Student: The target is the putative catalytic core domain of a MazG NTP pyrophosphohydrolase from Pseudomonadota. Its site is mostly helical, formed by stretches near both ends of the chain.

The target sequence: MTFQKKANAWAVACFGEEIARDKAERAHRFLEEALELVQAGGCTASEAHQLVDYVFGRPEGDVAVEIGDVMNTVAMFGTAYDIDIEAAAAIGLNRCWANIEKTRAKRAAKPSFSPLPE

The starting binder, a nanobody: QVQLVESGGGLVQPGGSLRLSCAASGFTISDELMTWVRQAPGKGPEWIAHIYDDGTIERDDSTKGRFTISRDNAKNTLYLQMTSLKPEDTALYYCTAAVDDENRPVTVTMYRGPGTQVTVSS

Co-folded model of the target and the binder:
């Protein structure tokens, strides 16, 4: 079973197929974790806001192409920190399983009109 | 058709042992992620342990020293060996399977059985 299938299995177990496949939910959760990653690496909020303006001031790309670029840059980020990203991903997914009840409760408590996960 | 049927539950005294079984049909359990879950009255579902297709096992820390997941691929059956049982282990125990979705790549459909009741009481 590929890591991608393992991650899908967790999301389906946690939230069901509909939420697991919700594009807006997936995008917001991904961006939140990406911001937490760069924050842990020392990126400031001012730098993040400047990058938002830079990115959204340019033409949008293709989702499949951008997924590939995200994968490459996460790998390079991990190398800069001497982190094996496959090992870190496996550990992170195991934590998701251990916290599945807490995660369900947190998702259920967020405001229904919020475009951002809390 | 995918089907999961649990058995082996019952009434047991504190400190006792049980082995739960989950008989699978319609798919090969060694190809999929198999999971044990429990649900106590008035509580949400609680993940216990799972075994991946490659045999890798992950277990929740709270039961890690007392509960052991295993499978018999020849019998297409998943097991949960439970020891040192406590009243707080009283719950409905069921298995789930993450089976490849027929219509979508990199996607699973989750199946679950009806469960088997475990009651730990003196």
């Amino acid at each position: 079973m590929t890591f991608q299938k393992k991650a899908n299995a967790w999301a389906v177990a946690c939230f069901g197929e509909e939420i697991a496949r919700d594009k807006a939910e997936r995008a917001h959760r991904f961006l939140e974790e990406a911001l937490e990653l760069v924050q842990a690496g020392g990126c400031t909020a001012s730098e993040a806001h400047q990058l938002v303006d830079y990115v959204f001031g340019r033409p949008e790309g293709d989702v499949a192409v951008e997924i590939g670029d995200v994968m490459n840059t996460v790998a390079m980020f991990g190398t800069a920190y001497d982190i094996d990203i496959e090992a870190a991903a496996a550990i992170g997914l195991n934590r998701c399983w251990a916290n599945i009840e807490k995660t369900r409760a947190k998702r259920a408590a967020k405001p229904s009109f919020s475009p951002l996960p809390e | 058709q995918v089907q999961l049927v649990e058995s082996g539950g019952g009434l047991v005294q504190p400190g006792g042992s049980l082995r739960l079984s989950c008989a699978a049909s319609g798919f090969t359990i060694s190809d999929e992620l198999m999971t044990w879950v429990r649900q106590a009255p008035g509580k949400g579902p609680e993940w216990i342990a799972h075994i991946y297709d490659d045999g890798t096992i992950e277990r929740d820390d709270s039961t890690k020293g007392r509960f052991t997941i295993s499978r018999d691929n020849a019998k297409n059956t998943l097991y949960l060996q439970m020891t040192s049982l406590k009243p707080e282990d009283t719950a409905l125990y069921y298995c789930t399977a993450a089976v490849d979705d027929e219509n979508r790549p990199v996607t699973v459909t989750m199946y679950r059985g009806p469960g088997t009741q475990v009651t730990v009481s003196s």

How should I read the variants?

Tutor: Every structure and outcome reflects a computed view of the interface rather than an experiment. Each variant is compared with the parent sequence, the best design so far. Numbering runs sequentially along each chain, without an antibody scheme.

Student: Does binding get worse or better with V108F?

Tutor: Far worse, most likely. In CDR3, V108 rests against target N8 and A9, and its backbone hydrogen-bonds to N8. Phenylalanine may be too bulky so close to the helix, but the variant cannot be placed reliably, so its contacts are unknown.

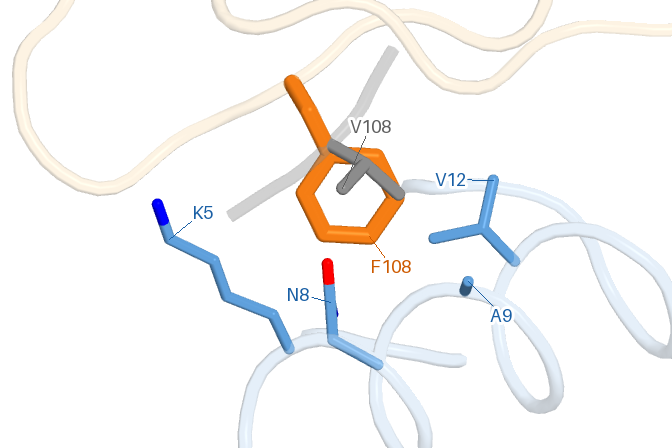
V108F is overlaid on the parent's pose near target K5, N8, A9 and V12, with the old side chain gray, the new one orange and target residues blue. Here and below, any dashes link polar atoms that lie close in one sampled model; the text goes by what most predictions agree on, which may be fewer bonds.

Student: Does V108L reduce binding?

Tutor: Yes, predicted binding falls sharply, again without a dependable pose. Leucine is hydrophobic too and only one carbon larger, which suggests that valine's compact, beta-branched shape matters.

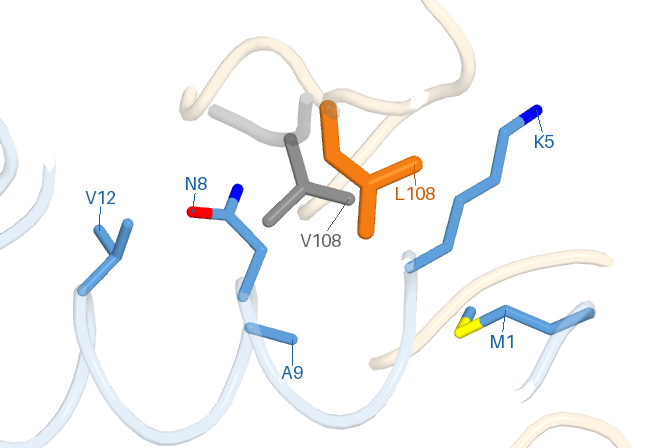
V108L is shown with target M1, K5, N8, A9 and V12.

Student: Tell me whether H50D affects binding.

Tutor: It seems to: modelled binding weakens. H50 in CDR2 lies against target W97. A small, charged aspartate is plausibly a poor partner for that aromatic ring, though the variant's placement is uncertain.

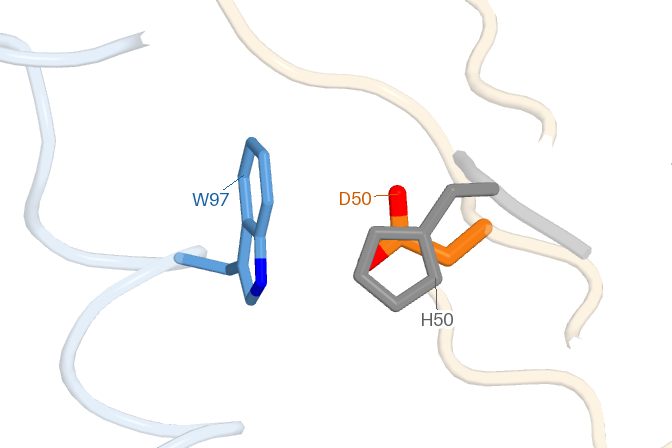
H50D is shown with target W97.

Student: Is binding worse or better with Y52K?

Tutor: Far worse, by the prediction. Y52 in CDR2 leans on target K6. Lysine removes the ring and could put two positive charges together, but no trustworthy pose emerges to confirm that.

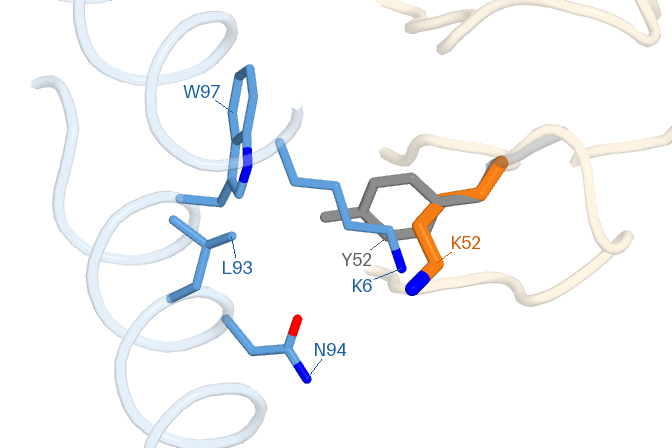
Y52K is overlaid on the parent's pose near target K6, L93, N94 and W97.

Student: Does R104S reduce binding?

Tutor: No, it is predicted to increase it, and this becomes the parent sequence. R104 in CDR3 presses against target R21, positive beside positive, whereas serine makes no lasting contact. Binder D101 gains a salt bridge with that arginine, and binder T107 meets target N8. Relief of repulsion is the likely reason.

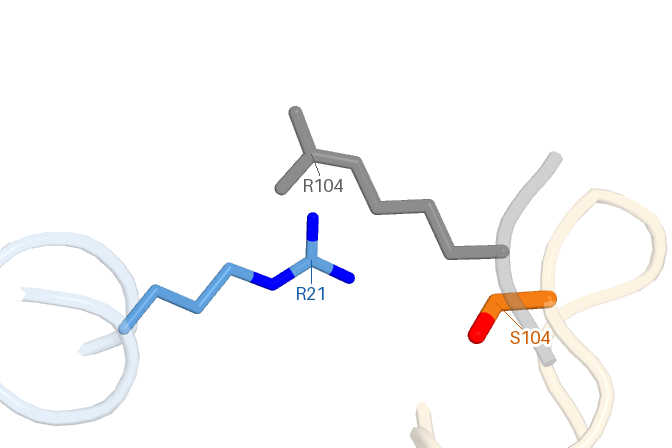
R104S is shown with target R21.

Student: Do E32D and H50D together affect binding?

Tutor: They seem to: computed binding weakens. Position 32 in CDR1 only grazes target M1 with either residue, and D50 still touches target W97. The earlier result for H50D alone points to the lost histidine ring, though E32D may contribute.

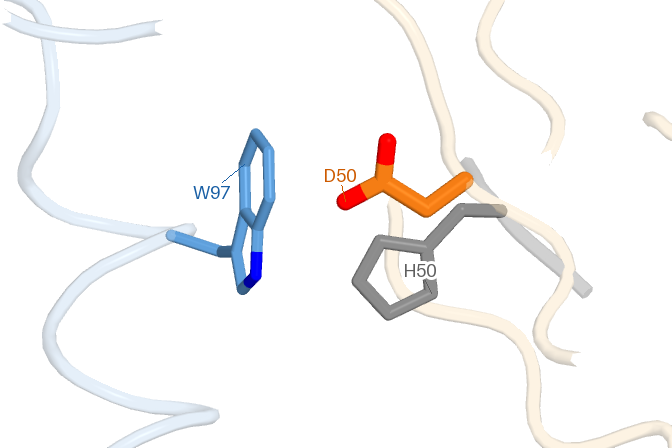
H50D is shown beside target W97.

Student: Does binding get worse or better with L33D?

Tutor: Most likely neither, so the parent sequence stays. In the model, this CDR1 aspartate keeps leucine's contact with target M1 and adds a salt bridge to target K6. Binder W47 and Y52 gain hydrogen bonds, while binder D53 stops resting on target M1. The cost of stripping water from a new charge may offset the gains.

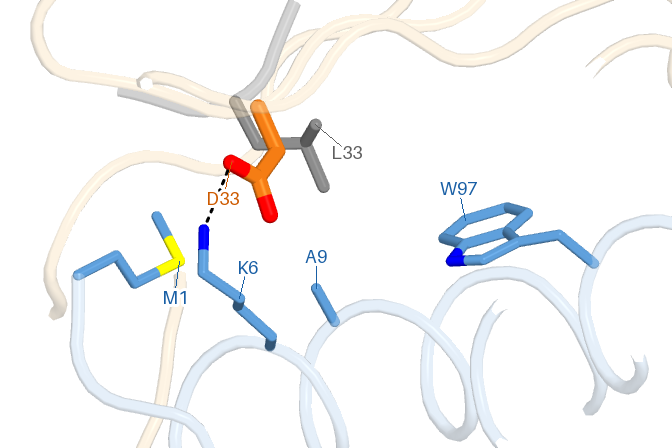
L33D is shown with target M1, K6, A9 and W97.

Student: Does E58F reduce binding?

Tutor: No, expected binding increases, and the substitution is carried forward. E58 in CDR2 touches and hydrogen-bonds to target N94, while phenylalanine settles against target W97 and A98, a nonpolar patch that probably suits a ring. In the binder's framework, W47 leaves target A98 but gains A13, I100 and a backbone hydrogen bond to E101. Binder E46 also loses its like-charge encounter with target E101.

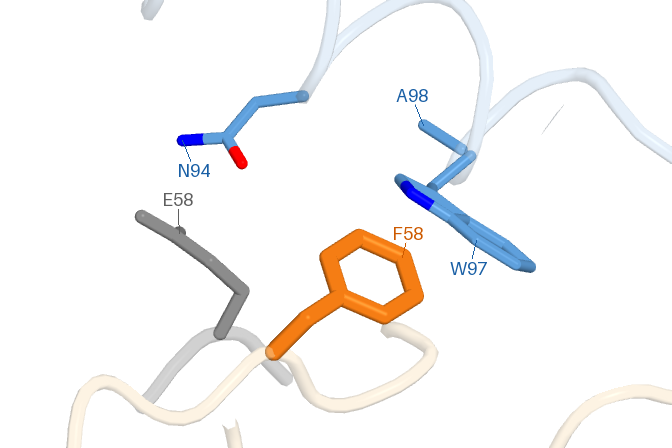
E58F is shown with target N94, W97 and A98.

Student: Tell me whether P105K affects binding.

Tutor: It doesn't appear to in the prediction, so proline stays. Either residue at this CDR3 position merely brushes target K5, presumably leaving little to gain or lose.

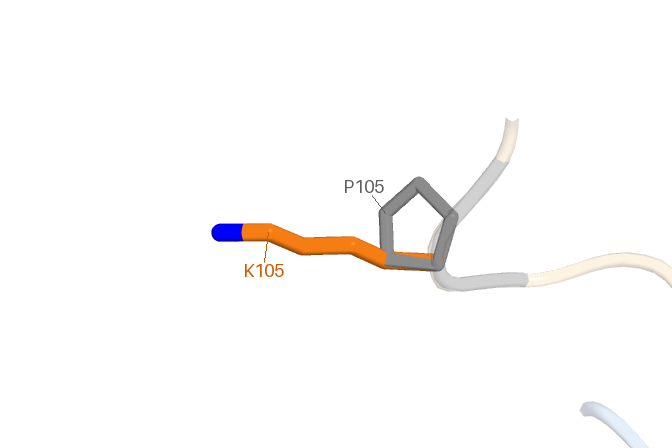
P105K is shown with no target residue close enough to draw.

Student: Is binding worse or better with Y52W?

Tutor: Worse, the prediction suggests. In the current parent sequence, Y52 both lies against target K6 and hydrogen-bonds to target W97. Tryptophan keeps the first contact but loses the bond. It also reaches target M1, which binder L33 no longer touches. A larger ring apparently cannot make up for those losses.

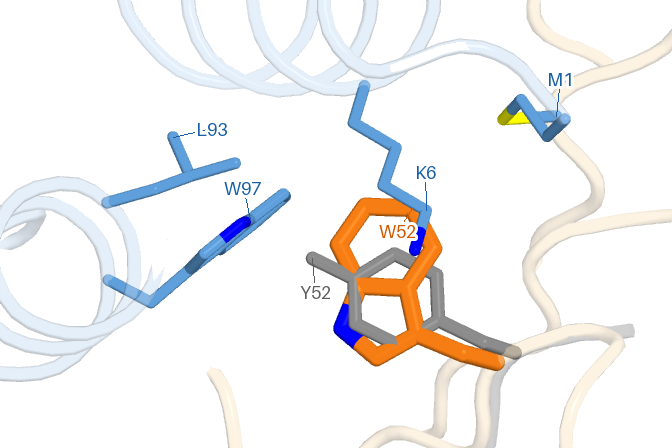
Y52W is shown with target M1, K6, L93 and W97.

Student: Does Y52I reduce binding?

Tutor: Yes, it reduces modelled binding. Isoleucine scarcely reaches target K6 and has no hydroxyl to offer target W97, so it seems to do neither of tyrosine's jobs.

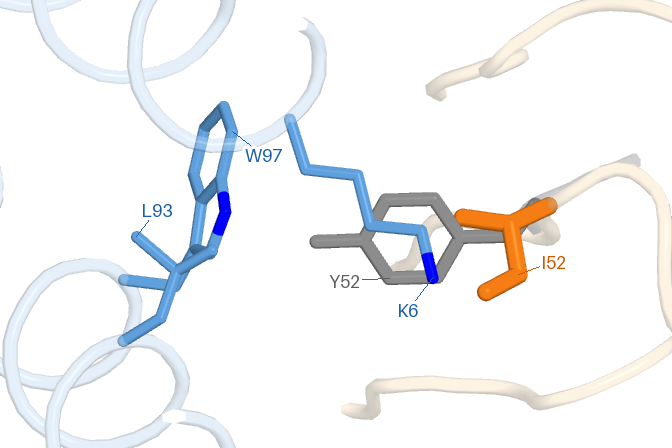
Y52I is shown with target K6, L93 and W97.

Student: Tell me whether E32N with E102D affects binding.

Tutor: It seems to: predicted binding improves, and both join the parent sequence. Binder position 32 still just skims target M1, and position 102 in CDR3 has no stable contact before or after. Binder S104 gains a backbone hydrogen bond to target K5, perhaps through a loop adjustment. The substituted residues' own contacts don't explain the gain, and neither can be credited alone.

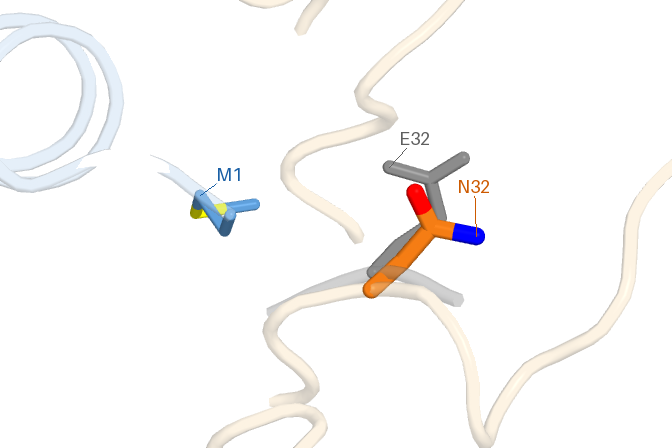
E32N is shown with target M1.

Student: Does binding get worse or better with L33Y?

Tutor: Far worse, as computed. Tyrosine retains target M1 and adds packing and a hydrogen bond with target W97. However, binder Y52 switches its hydrogen bond from target W97 to N94, and binder W47 loses target A13. The larger residue may disturb a better arrangement, despite a new salt bridge between binder D53 and target K6.

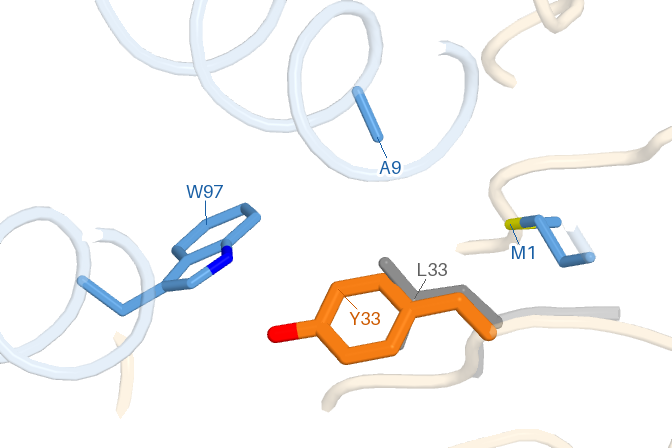
L33Y is shown with target M1, A9 and W97.

Student: Does Y52F reduce binding?

Tutor: Yes, the predicted drop is large. Phenylalanine touches target K6 and W97 but cannot form tyrosine's hydrogen bond. Binder D53 gains a salt bridge to target K6, and binder V108 reaches target M1, apparently without compensating. Only the hydroxyl is removed, so it probably matters greatly, though the contacts don't explain why tryptophan and isoleucine cost less.

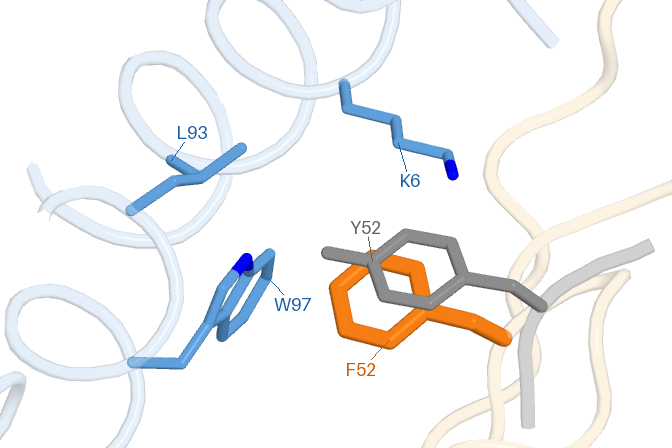
Y52F is shown with target K6, L93 and W97.

Student: Do N32D and H50D together affect binding?

Tutor: They seem to: modelled binding weakens greatly. Binder position 32 remains at the fringe of target M1, and position 50 stays against target W97. Nearby, binder W47 loses target A13 and R104, and binder F58 trades target A98 for N94. New polar contacts, from binder P45 to target R104 and binder D54 to target K6, bring no rescue. Aspartate at 50 may unsettle the aromatic cluster, but the two substitutions' shares are unclear.

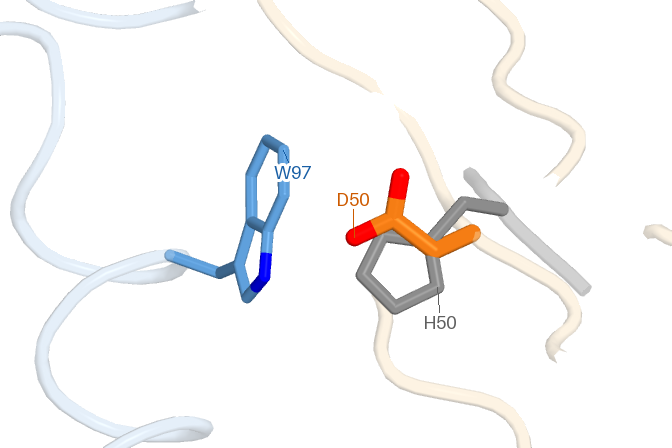
H50D is shown next to target W97.

Student: Is binding worse or better with Y52F plus D54P?

Tutor: Far worse, according to the prediction. F52 keeps target K6 but loses the bond to target W97, and proline gives up D54's faint touch on that lysine. Binder L33 moves from target M1 to W97, and binder D53 loses its hydrogen bond to the target's M1 backbone. Proline might distort CDR2, but Y52F alone already fares far worse.

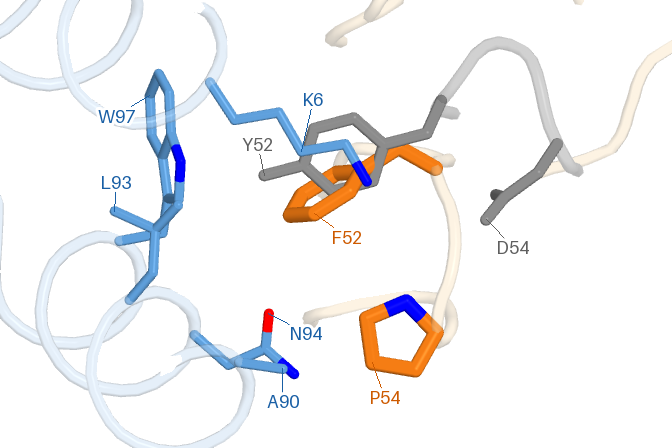
Y52F and D54P are shown with target K6, A90, L93, N94 and W97.

Student: Which design ranks best overall?

Tutor: The one carrying E32N, E58F, E102D and R104S. It is predicted to bind far better than the start, with a confidently modelled interface.

Its sequence: QVQLVESGGGLVQPGGSLRLSCAASGFTISDNLMTWVRQAPGKGPEWIAHIYDDGTIFRDDSTKGRFTISRDNAKNTLYLQMTSLKPEDTALYYCTAAVDDDNSPVTVTMYRGPGTQVTVSS

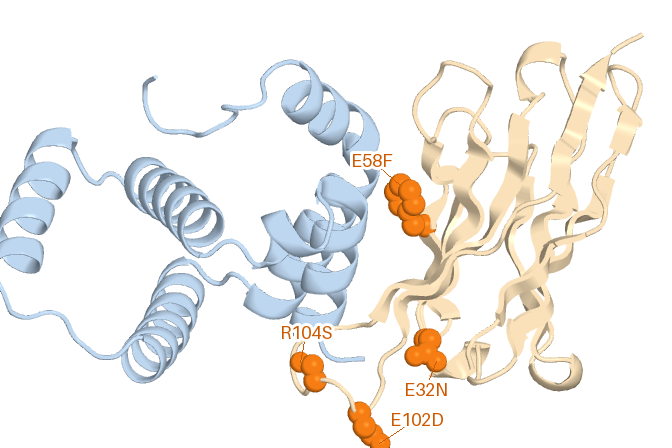
The whole final complex shows the target in pale blue and the binder in pale orange, with side chains that differ from the start as orange spheres.

Student: What does this target want from a binder?

Tutor: The predictions favor rings around target W97: binder W47, H50, F58 and Y52, whose hydroxyl appears especially valuable. Along the target's first helix, they favor compact V108 against N8 and A9, flanked by binder V106, T107 and M110, with binder D100 pairing with target K5. Binder L33 and D53 hold target M1. At binder position 104, small, neutral serine is preferred to an arginine beside target R21, and N32 and D102 are favored as a pair.

On the binder, the predictions argue against larger residues at 108, aspartate at 50, tyrosine at 33 and every tested replacement of Y52. They also suggest that an added contact is worth little if it displaces a well-placed one.